Replacements at a nanobody interface with an Hsp90 activator homologue

A tryptophan sits beside a methionine on a loop of the target, the Activator of Hsp90 ATPase homologue 1/2-like C-terminal domain-containing protein. The starting binder, a 123-residue nanobody, meets this loop and the nearby strands and helix. All structures here are computed models, and all outcomes are predictions drawn from them rather than measurements.

Target sequence: MESLFSHLAPDSEPQPEQSGELDPVVCTVVVPSPVAHAFMGFTDHPHLWWPMEDHSVYGAGSHVEFEENLILETADDGRTSIRGTIDDWQPPLSFHASWYLGSTAMWSTELRLAFRAVDGGTEVRLVHDGWEGAEHPAQTRANYAADWPGVLERYVRFMGGASE

Starting binder sequence: QWQLVESGGGLVQAGGSLRLSCTASGFTFSDLNLGWYRQTAGNEREWVAFILLVGNTSYADSVKGRFTISRDNAKNTVYLQMNSLKPEDTAVYYCAAAYPGRRRRGREPRRYWGQGTPVTVSS

The two are predicted to dock like this:
Amino acid sequence: MESLFSHLAPDSEPQPEQSGELDPVVCTVVVPSPVAHAFMGFTDHPHLWWPMEDHSVYGAGSHVEFEENLILETADDGRTSIRGTIDDWQPPLSFHASWYLGSTAMWSTELRLAFRAVDGGTEVRLVHDGWEGAEHPAQTRANYAADWPGVLERYVRFMGGASE
Amino acid sequence: QWQLVESGGGLVQAGGSLRLSCTASGFTFSDLNLGWYRQTAGNEREWVAFILLVGNTSYADSVKGRFTISRDNAKNTVYLQMNSLKPEDTAVYYCAAAYPGRRRRGREPRRYWGQGTPVTVSS
């Protein structure tokens, strides 16, 4: 099972890497809340919506939280894993983070969230880039491209939106 | 031109200690995440420890409680203190460096490797 906090490298021979030219993963959702509530729901309450059974290092019973300049996963036995470090924090409009890939977290990509008022609520745009930081950039990008929509769908449902 | 230069490896008896050093040049050292990996013949490199630019550390289960990673930004050096060494710790140890996220300059590689320093732990 692929996890946004855990990245298991495949055994297969990777294709030659295209240096610096893999496209970002971009996901956009709309939630029926004001910008400040959308930001707070994303950053203060991920323990309520993050799909830990499918997208975690420690599995069910763990939780994700934003604490100081860290994005942490904490297991039920108290183990912690740093999933990201905050590089720029501009509430309620945006944040940028270095996003670490699995248990060898010194390798990072770049994650950016932007929150913008639109008709009907707040547009939330997630951009994940910097795939050159991964051992297998194309496969890692593909895994996140597959996983982010489901993660954001849970956020939209938490915020009271329709995710279909 | 960048360099990562490991030192401090060698032969040591089981139960002994070694301290590895890795001096970095050609980097903005305070912006680096730093780590140690090790490799035995015929196997992939195995992660040992890292220290993030913000100071947080993490260790592989096989070395927790025995190894300590630290950094000295004034000396552009990362260290691995290895205590209670076991024959299973025998490997070539590699220093690793990476700029996280927005600290990367242009299209430079996100991962940098030293040449390695051999460690042999005899029984």

Numbering is sequential along each chain, with no antibody scheme applied. At the start, binder Tyr37, Ala96, Ala98, Arg111 and Trp113 surround target Trp107, while the binder's CDR2 loop lies against target Ile82, Tyr100 and Thr104 through Met106. Each trial modifies the best design so far, called the parent.

Trial 1. The A98Y+R110K form of the binder is predicted to grip the target far less tightly. In the parent's CDR3, Ala98 rests against target Trp107, while Arg110 hydrogen-bonds to the backbone of target Ser108 and lies along Glu132 and Gly133. The variant has no reliable pose. Tyrosine may crowd the tryptophan, but this trial cannot separate the two replacements. Neither is kept.

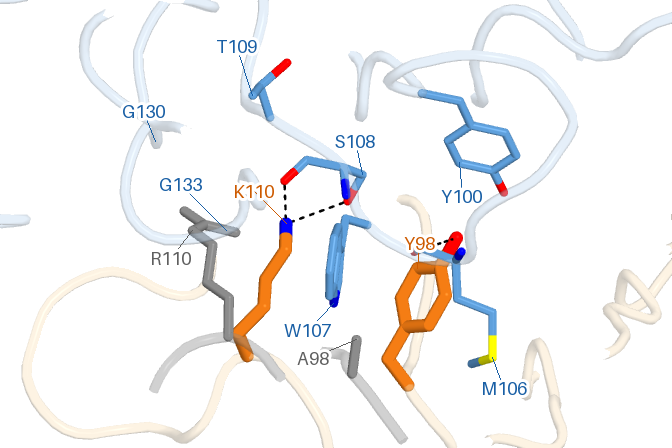
A98Y+R110K near target Trp107, Ser108 and Gly133, with old side chains in gray, new ones in orange and target residues in blue. In every panel, a dashed line is a polar contact in that particular model; the description keeps to bonds found in a majority of the models.

Trial 2. Predicted binding after R102G is far stronger. This CDR3 arginine gives up a salt bridge with target Glu110, and the glycine backbone hydrogen-bonds to target Ser98 on a strand. The pose shifts, and binder Arg110 loses its bond to target Ser108. Glycine's small size and flexibility may let the loop settle closer to the strand. The variant becomes the parent.

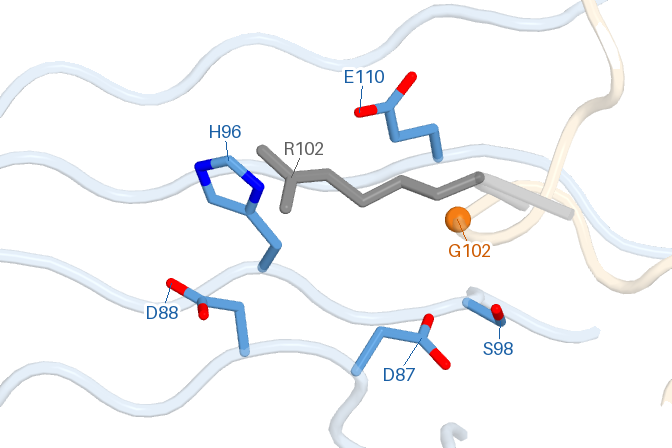
R102G beside target Asp87, Ser98 and Glu110.

Trial 3. With A96V+R103Y in place, the binder is predicted to fall far short of the parent. In CDR3, Val96 touches target Met106 as alanine does, but Tyr103 finds no stable partner to replace the arginine's salt bridge with target Asp87. The binder shifts: its Val54 gains target Leu70, while its Tyr37 and Trp113 lose contacts with target Trp107. Lost charge or added bulk could be responsible, and the parent stays.

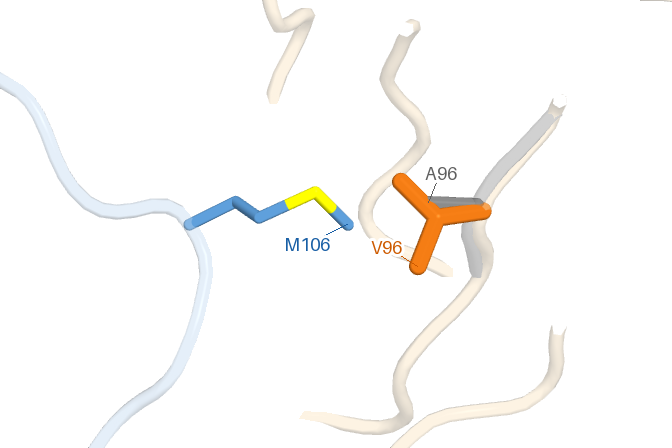
A96V beside target Met106, with the old binder laid onto the new pose.

Trial 4. Once G35F is introduced, the modelled interaction weakens sharply. Binder Gly35, in CDR1, only grazes target Met106, and the phenylalanine variant cannot be placed with confidence. In this parent, the ring may be difficult to accommodate. The replacement is not carried forward.

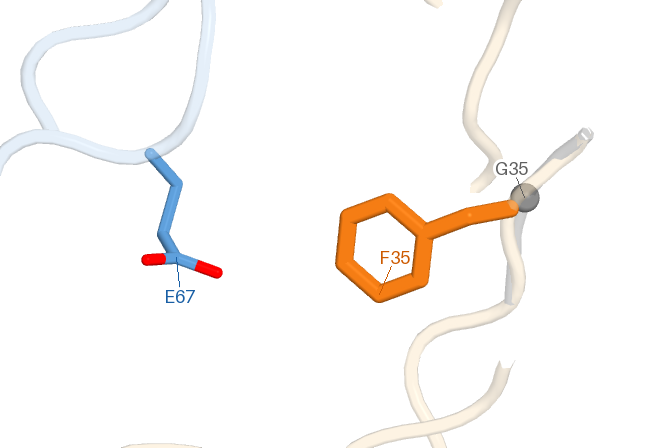
G35F with target Glu67, the old binder superimposed on the new pose.

Trial 5. The L34F+R111T replacements reduce predicted affinity. Binder position 34, in CDR1, hardly reaches target Met106 with either side chain. In CDR3, Arg111 lies against target Trp107 and Glu135 and bonds to the Ala134 backbone, whereas Thr111 only hydrogen-bonds to Trp107. Binder Arg110 gains contact with that tryptophan, but binder Tyr37, Ala96 and Ala98 lose contacts with its loop. Threonine may be too short to cover the same surface. The parent stays.

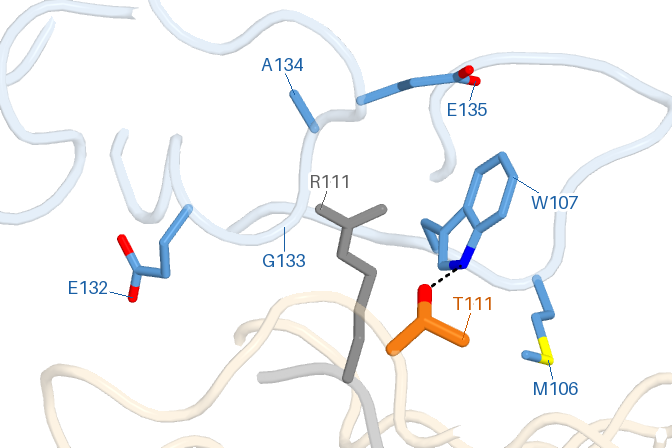
R111T among target Trp107, Ala134 and Glu135.

Trial 6. There is reason to expect that N33Y+L52W makes binding far weaker. Binder Asn33, in CDR1, hydrogen-bonds to target Tyr100 and the Met106 backbone, while binder Leu52, in CDR2, leans on the same tyrosine. With both enlarged, no dependable pose emerges, perhaps because two bulky rings compete for limited room. Both are dropped.

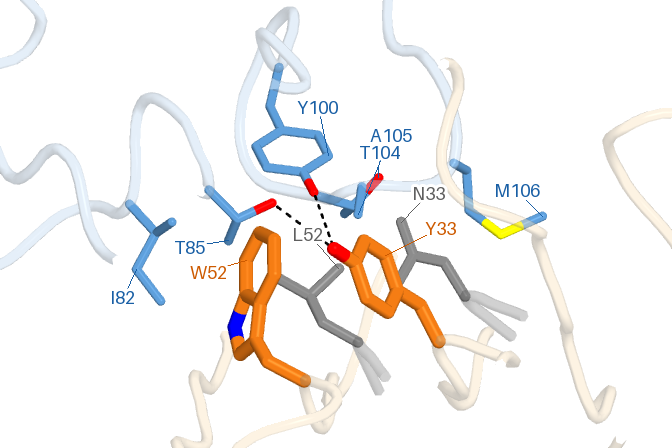
N33Y+L52W near target Ile82, Tyr100 and Met106.

Trial 7. The R110K form is predicted to hold the target far less tightly. Binder Arg110 lies against target Glu132 and Gly133 in a helix, but lysine makes no lasting contact. The pose shifts, with binder Arg111 gaining a bond to the target's Gly133 backbone. Positive charge alone seems insufficient here, and arginine's flat end group may fit better. The parent is unchanged.

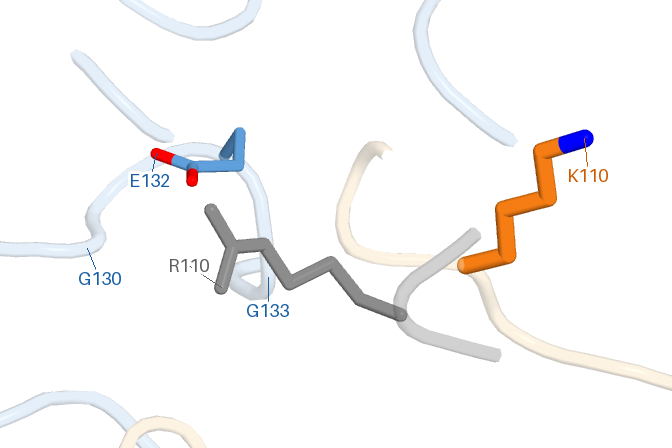
R110K beside target Gly130, Glu132 and Gly133.

Trial 8. Computed binding after N33D+R111Y is far weaker. The parent's Asn33 bonds to target Tyr100 and Met106, and its Arg111 spans target Trp107, Ala134 and Glu135. The variant has no trustworthy pose. Aspartate cannot donate a side-chain hydrogen bond, and tyrosine lacks arginine's flexibility and charge, so either could contribute. Neither is retained.

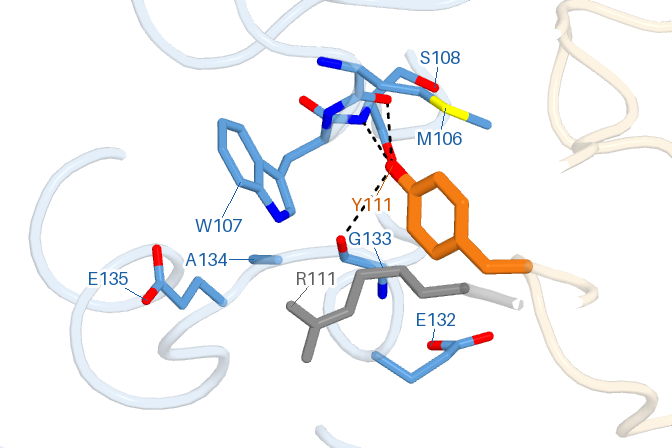
R111Y near target Trp107, Ala134 and Glu135.

Trial 9. With R111T alone in place, the binder greatly underperforms the parent in the prediction. No reliable pose remains, which suggests that the reach of binder Arg111 across target Trp107, Ala134 and Glu135 matters. The contacts do not explain why the loss is milder alongside L34F in trial 5. Arginine stays.

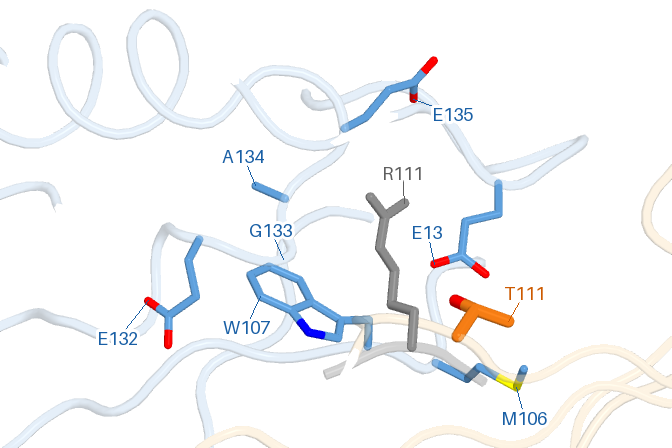
R111T with target Met106, Trp107, Ala134 and Glu135.

Trial 10. Once L53Y+N56Y is introduced, the predicted interaction strengthens. In CDR2, Leu53 has no steady partner, whereas Tyr53 rests on target Thr85 and hydrogen-bonds to it and Asp87. Binder Tyr56 keeps the asparagine's contact with target Ile82, adds Leu72 and bonds to Thr80. Binder Phe50 also gains target Ile82, though binder Ala96 leaves target Met106. Tyrosine's ring and hydroxyl plausibly suit these strands of mixed polarity. Neither replacement is isolated, and both enter the new parent.

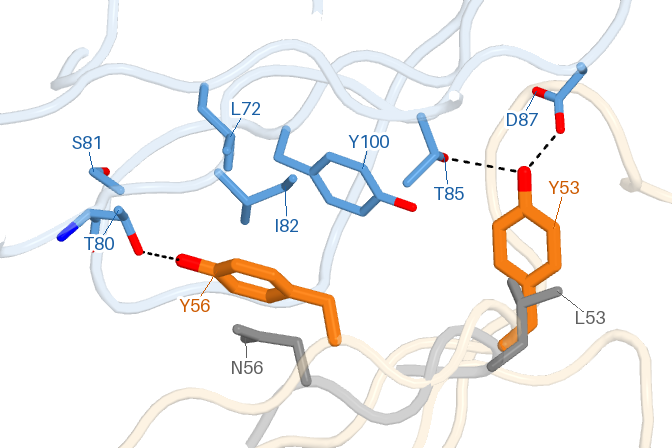
L53Y+N56Y against target Leu72, Thr80, Ile82, Thr85 and Asp87.

Trial 11. The R107T replacement is roughly neutral for predicted affinity. Neither arginine nor threonine at this CDR3 position touches the target consistently, which probably explains the indifference. The parent keeps arginine.

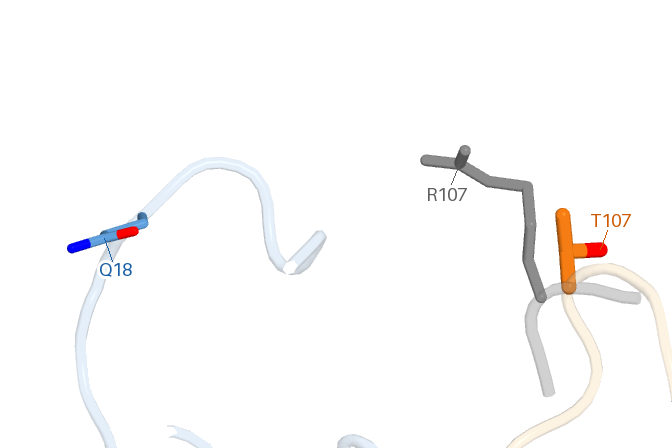
R107T with target Gln18.

Trial 12. There is reason to expect that L52E makes binding far weaker. Binder Leu52 sits against target Ile82 and Tyr100, and the glutamate variant has no well-defined pose. Burying a carboxylate against these largely nonpolar side chains would probably cost it water without offering a countercharge. Leucine stays.

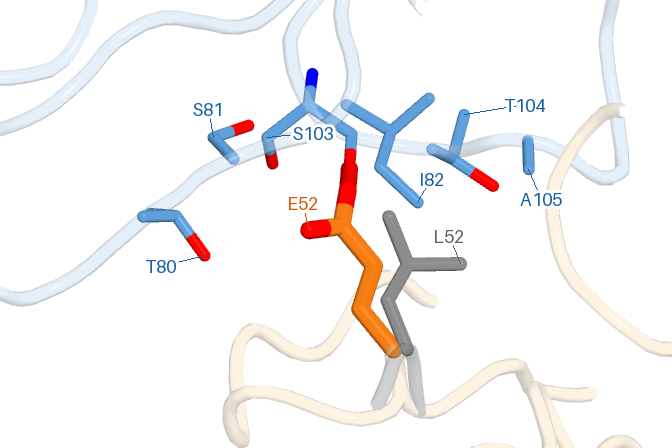
L52E near target Ile82, Thr104 and Ala105, with the old binder laid onto the new pose.

Trial 13. The L52E+Y56N form is predicted to grip far less tightly. It puts the same charge at binder position 52 and removes the tyrosine that engages target Leu72, Thr80 and Ile82. Again the binder cannot be placed reliably. Since L52E does this alone, the cost of Y56N is unresolved. Both are dropped.

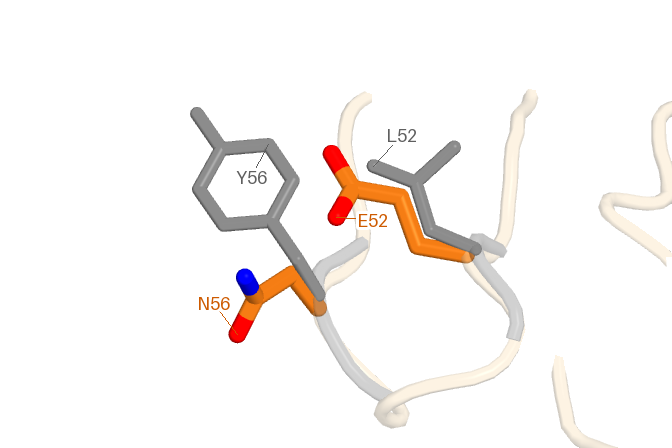
L52E+Y56N with the old binder laid onto the new pose and no target residue close enough to draw.

Trial 14. Predicted binding after G35F+R110N is stronger. Where glycine only brushes target Met106, binder Phe35 presses against it and Ala105. Binder Asn110 trades the arginine's packing and salt bridge at target Glu132 for a bond to that residue's backbone. Binder Tyr37 and Arg111 gain contact with target Met106 as binder Asn33 loses it, and binder Pro100 meets target Tyr100. Given trial 4, the ring's effect appears to depend on context, whether R110N, the CDR2 tyrosines or both. The pair joins the parent.

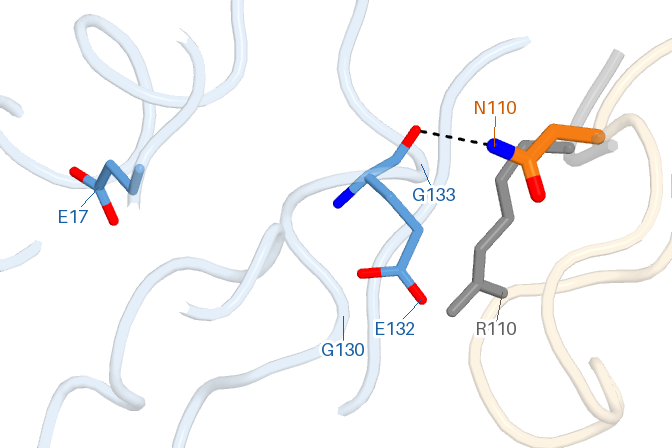
R110N beside target Gly130, Glu132 and Gly133.

Trial 15. With Y56M+P100N in place, the binder is expected to underperform the parent by a wide margin. Binder Met56 keeps target Ile82 but lacks the tyrosine's contacts with Leu70, Leu72 and Thr80. In CDR3, Asn100 exchanges proline's packing against target Tyr100 for hydrogen bonds to it and Thr85, and touches Ser98. Binder Tyr53 and Val54 lose target Thr85 and Asn69, respectively. The new bonds apparently cannot offset a loosened CDR2, and the parent stays.

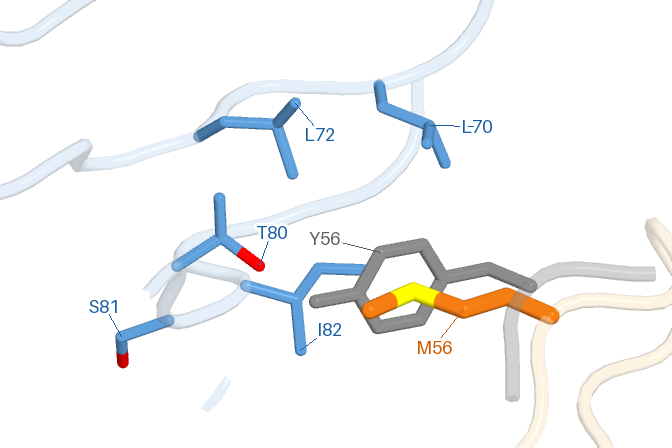
Y56M near target Leu70, Leu72, Thr80 and Ile82.

Trial 16. Once R103S+R104H is introduced, the computed interaction weakens greatly. In the parent's CDR3, Arg103 forms a salt bridge with target Asp87, and Arg104 bonds to the backbones of target Ser108 and Gly130. The variant yields no dependable pose. Shorter, largely uncharged side chains probably cannot make these links, though their separate costs are unknown. Both arginines stay.

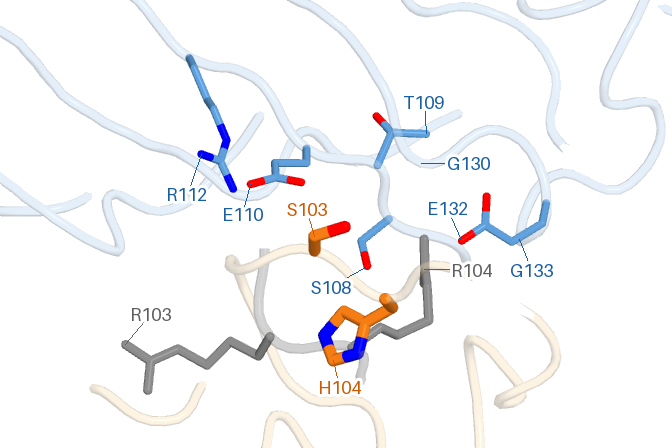
R103S+R104H near target Ser108, Glu110 and Gly130.

Trial 17. The Y56W+G101R replacements sharply reduce predicted affinity. Binder Trp56 keeps the tyrosine's nonpolar partners and adds target Ser81, but loses the bond to Thr80. In CDR3, Arg101 retains glycine's backbone bond to target Ser108 and adds nearby packing and a salt bridge with Glu132. Meanwhile, binder Tyr53 and Arg104 lose bonds to target Thr85 and Ser108, respectively. Extra bulk may disturb these bonds, although the contacts do not readily explain so large a loss. The parent stays.

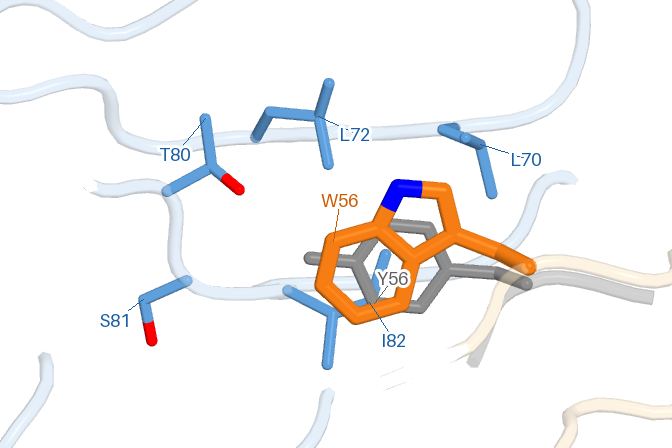
Y56W against target Leu70, Leu72, Thr80, Ser81 and Ile82.

Trial 18. There is reason to expect that F50S+L52W makes binding weaker. In CDR2, Phe50 covers target Ile82, Thr104 and Ala105, whereas serine only bonds to the Thr104 backbone. Binder Trp52 keeps leucine's partners and spreads onto target Ser103 through Ala105, but binder Tyr56 loses target Leu72 and Thr80. Tryptophan may partly fill the vacated space while unsettling the rest of the loop. Neither replacement is kept.

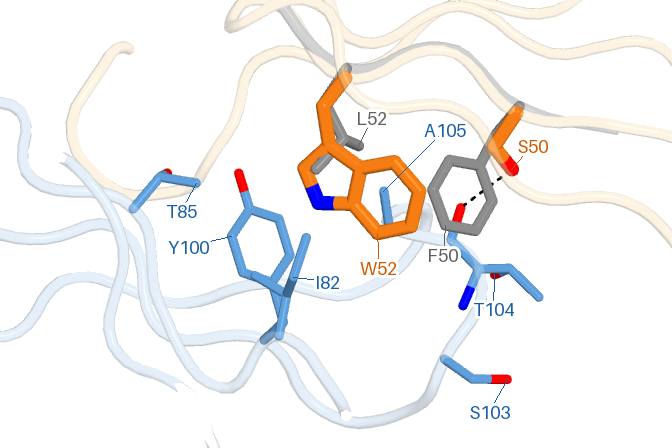
F50S+L52W near target Ile82, Tyr100, Thr104 and Ala105, with the old binder laid onto the new pose.

The best design overall comes from trial 14 and carries G35F+L53Y+N56Y+R102G+R110N. It is predicted to bind far better than the start, and its interface is modelled with confidence.

Final binder sequence: QWQLVESGGGLVQAGGSLRLSCTASGFTFSDLNLFWYRQTAGNEREWVAFILYVGYTSYADSVKGRFTISRDNAKNTVYLQMNSLKPEDTAVYYCAAAYPGGRRRGREPNRYWGQGTPVTVSS

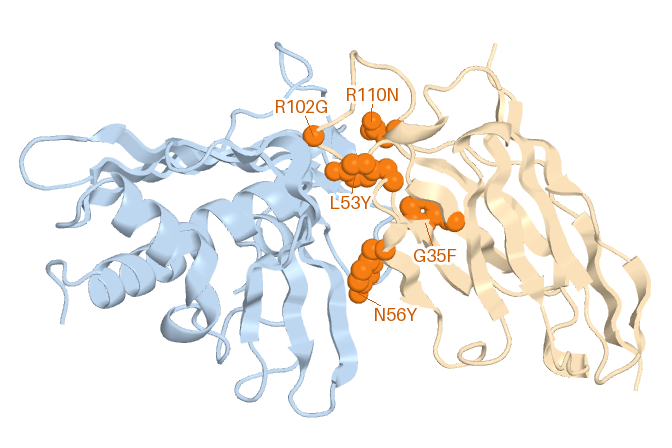
The final complex, with the target in pale blue, the binder in pale orange and side chains that differ from the start as orange spheres.

On the target's strands, the predictions favor a nonpolar center edged with hydrogen-bonding rings: binder Phe50 and Leu52 against target Ile82, binder Tyr53 at target Thr85 and Asp87, and binder Tyr56 at target Leu70, Leu72 and Thr80. Around the target's Tyr100, Met106 and Trp107, they favor keeping the binder's small amide Asn33 and long Arg111, with its framework aromatics alongside. Binder Phe35 and Asn110 are supported only as a pair, with the CDR2 tyrosines present. In CDR3, the favored design uses Gly101 and Gly102 for backbone bonds to target Ser108 and Ser98, followed by arginines that reach target Asp87 and backbone groups.

The predictions disfavor a negative charge at binder position 52, lysine at 110 and threonine at 111, along with the tested combinations that remove binder Asn33, Phe50, Tyr56 or Arg103. Added bulk or an extra salt bridge is no guarantee of better predicted binding, especially when neighboring contacts are lost in exchange.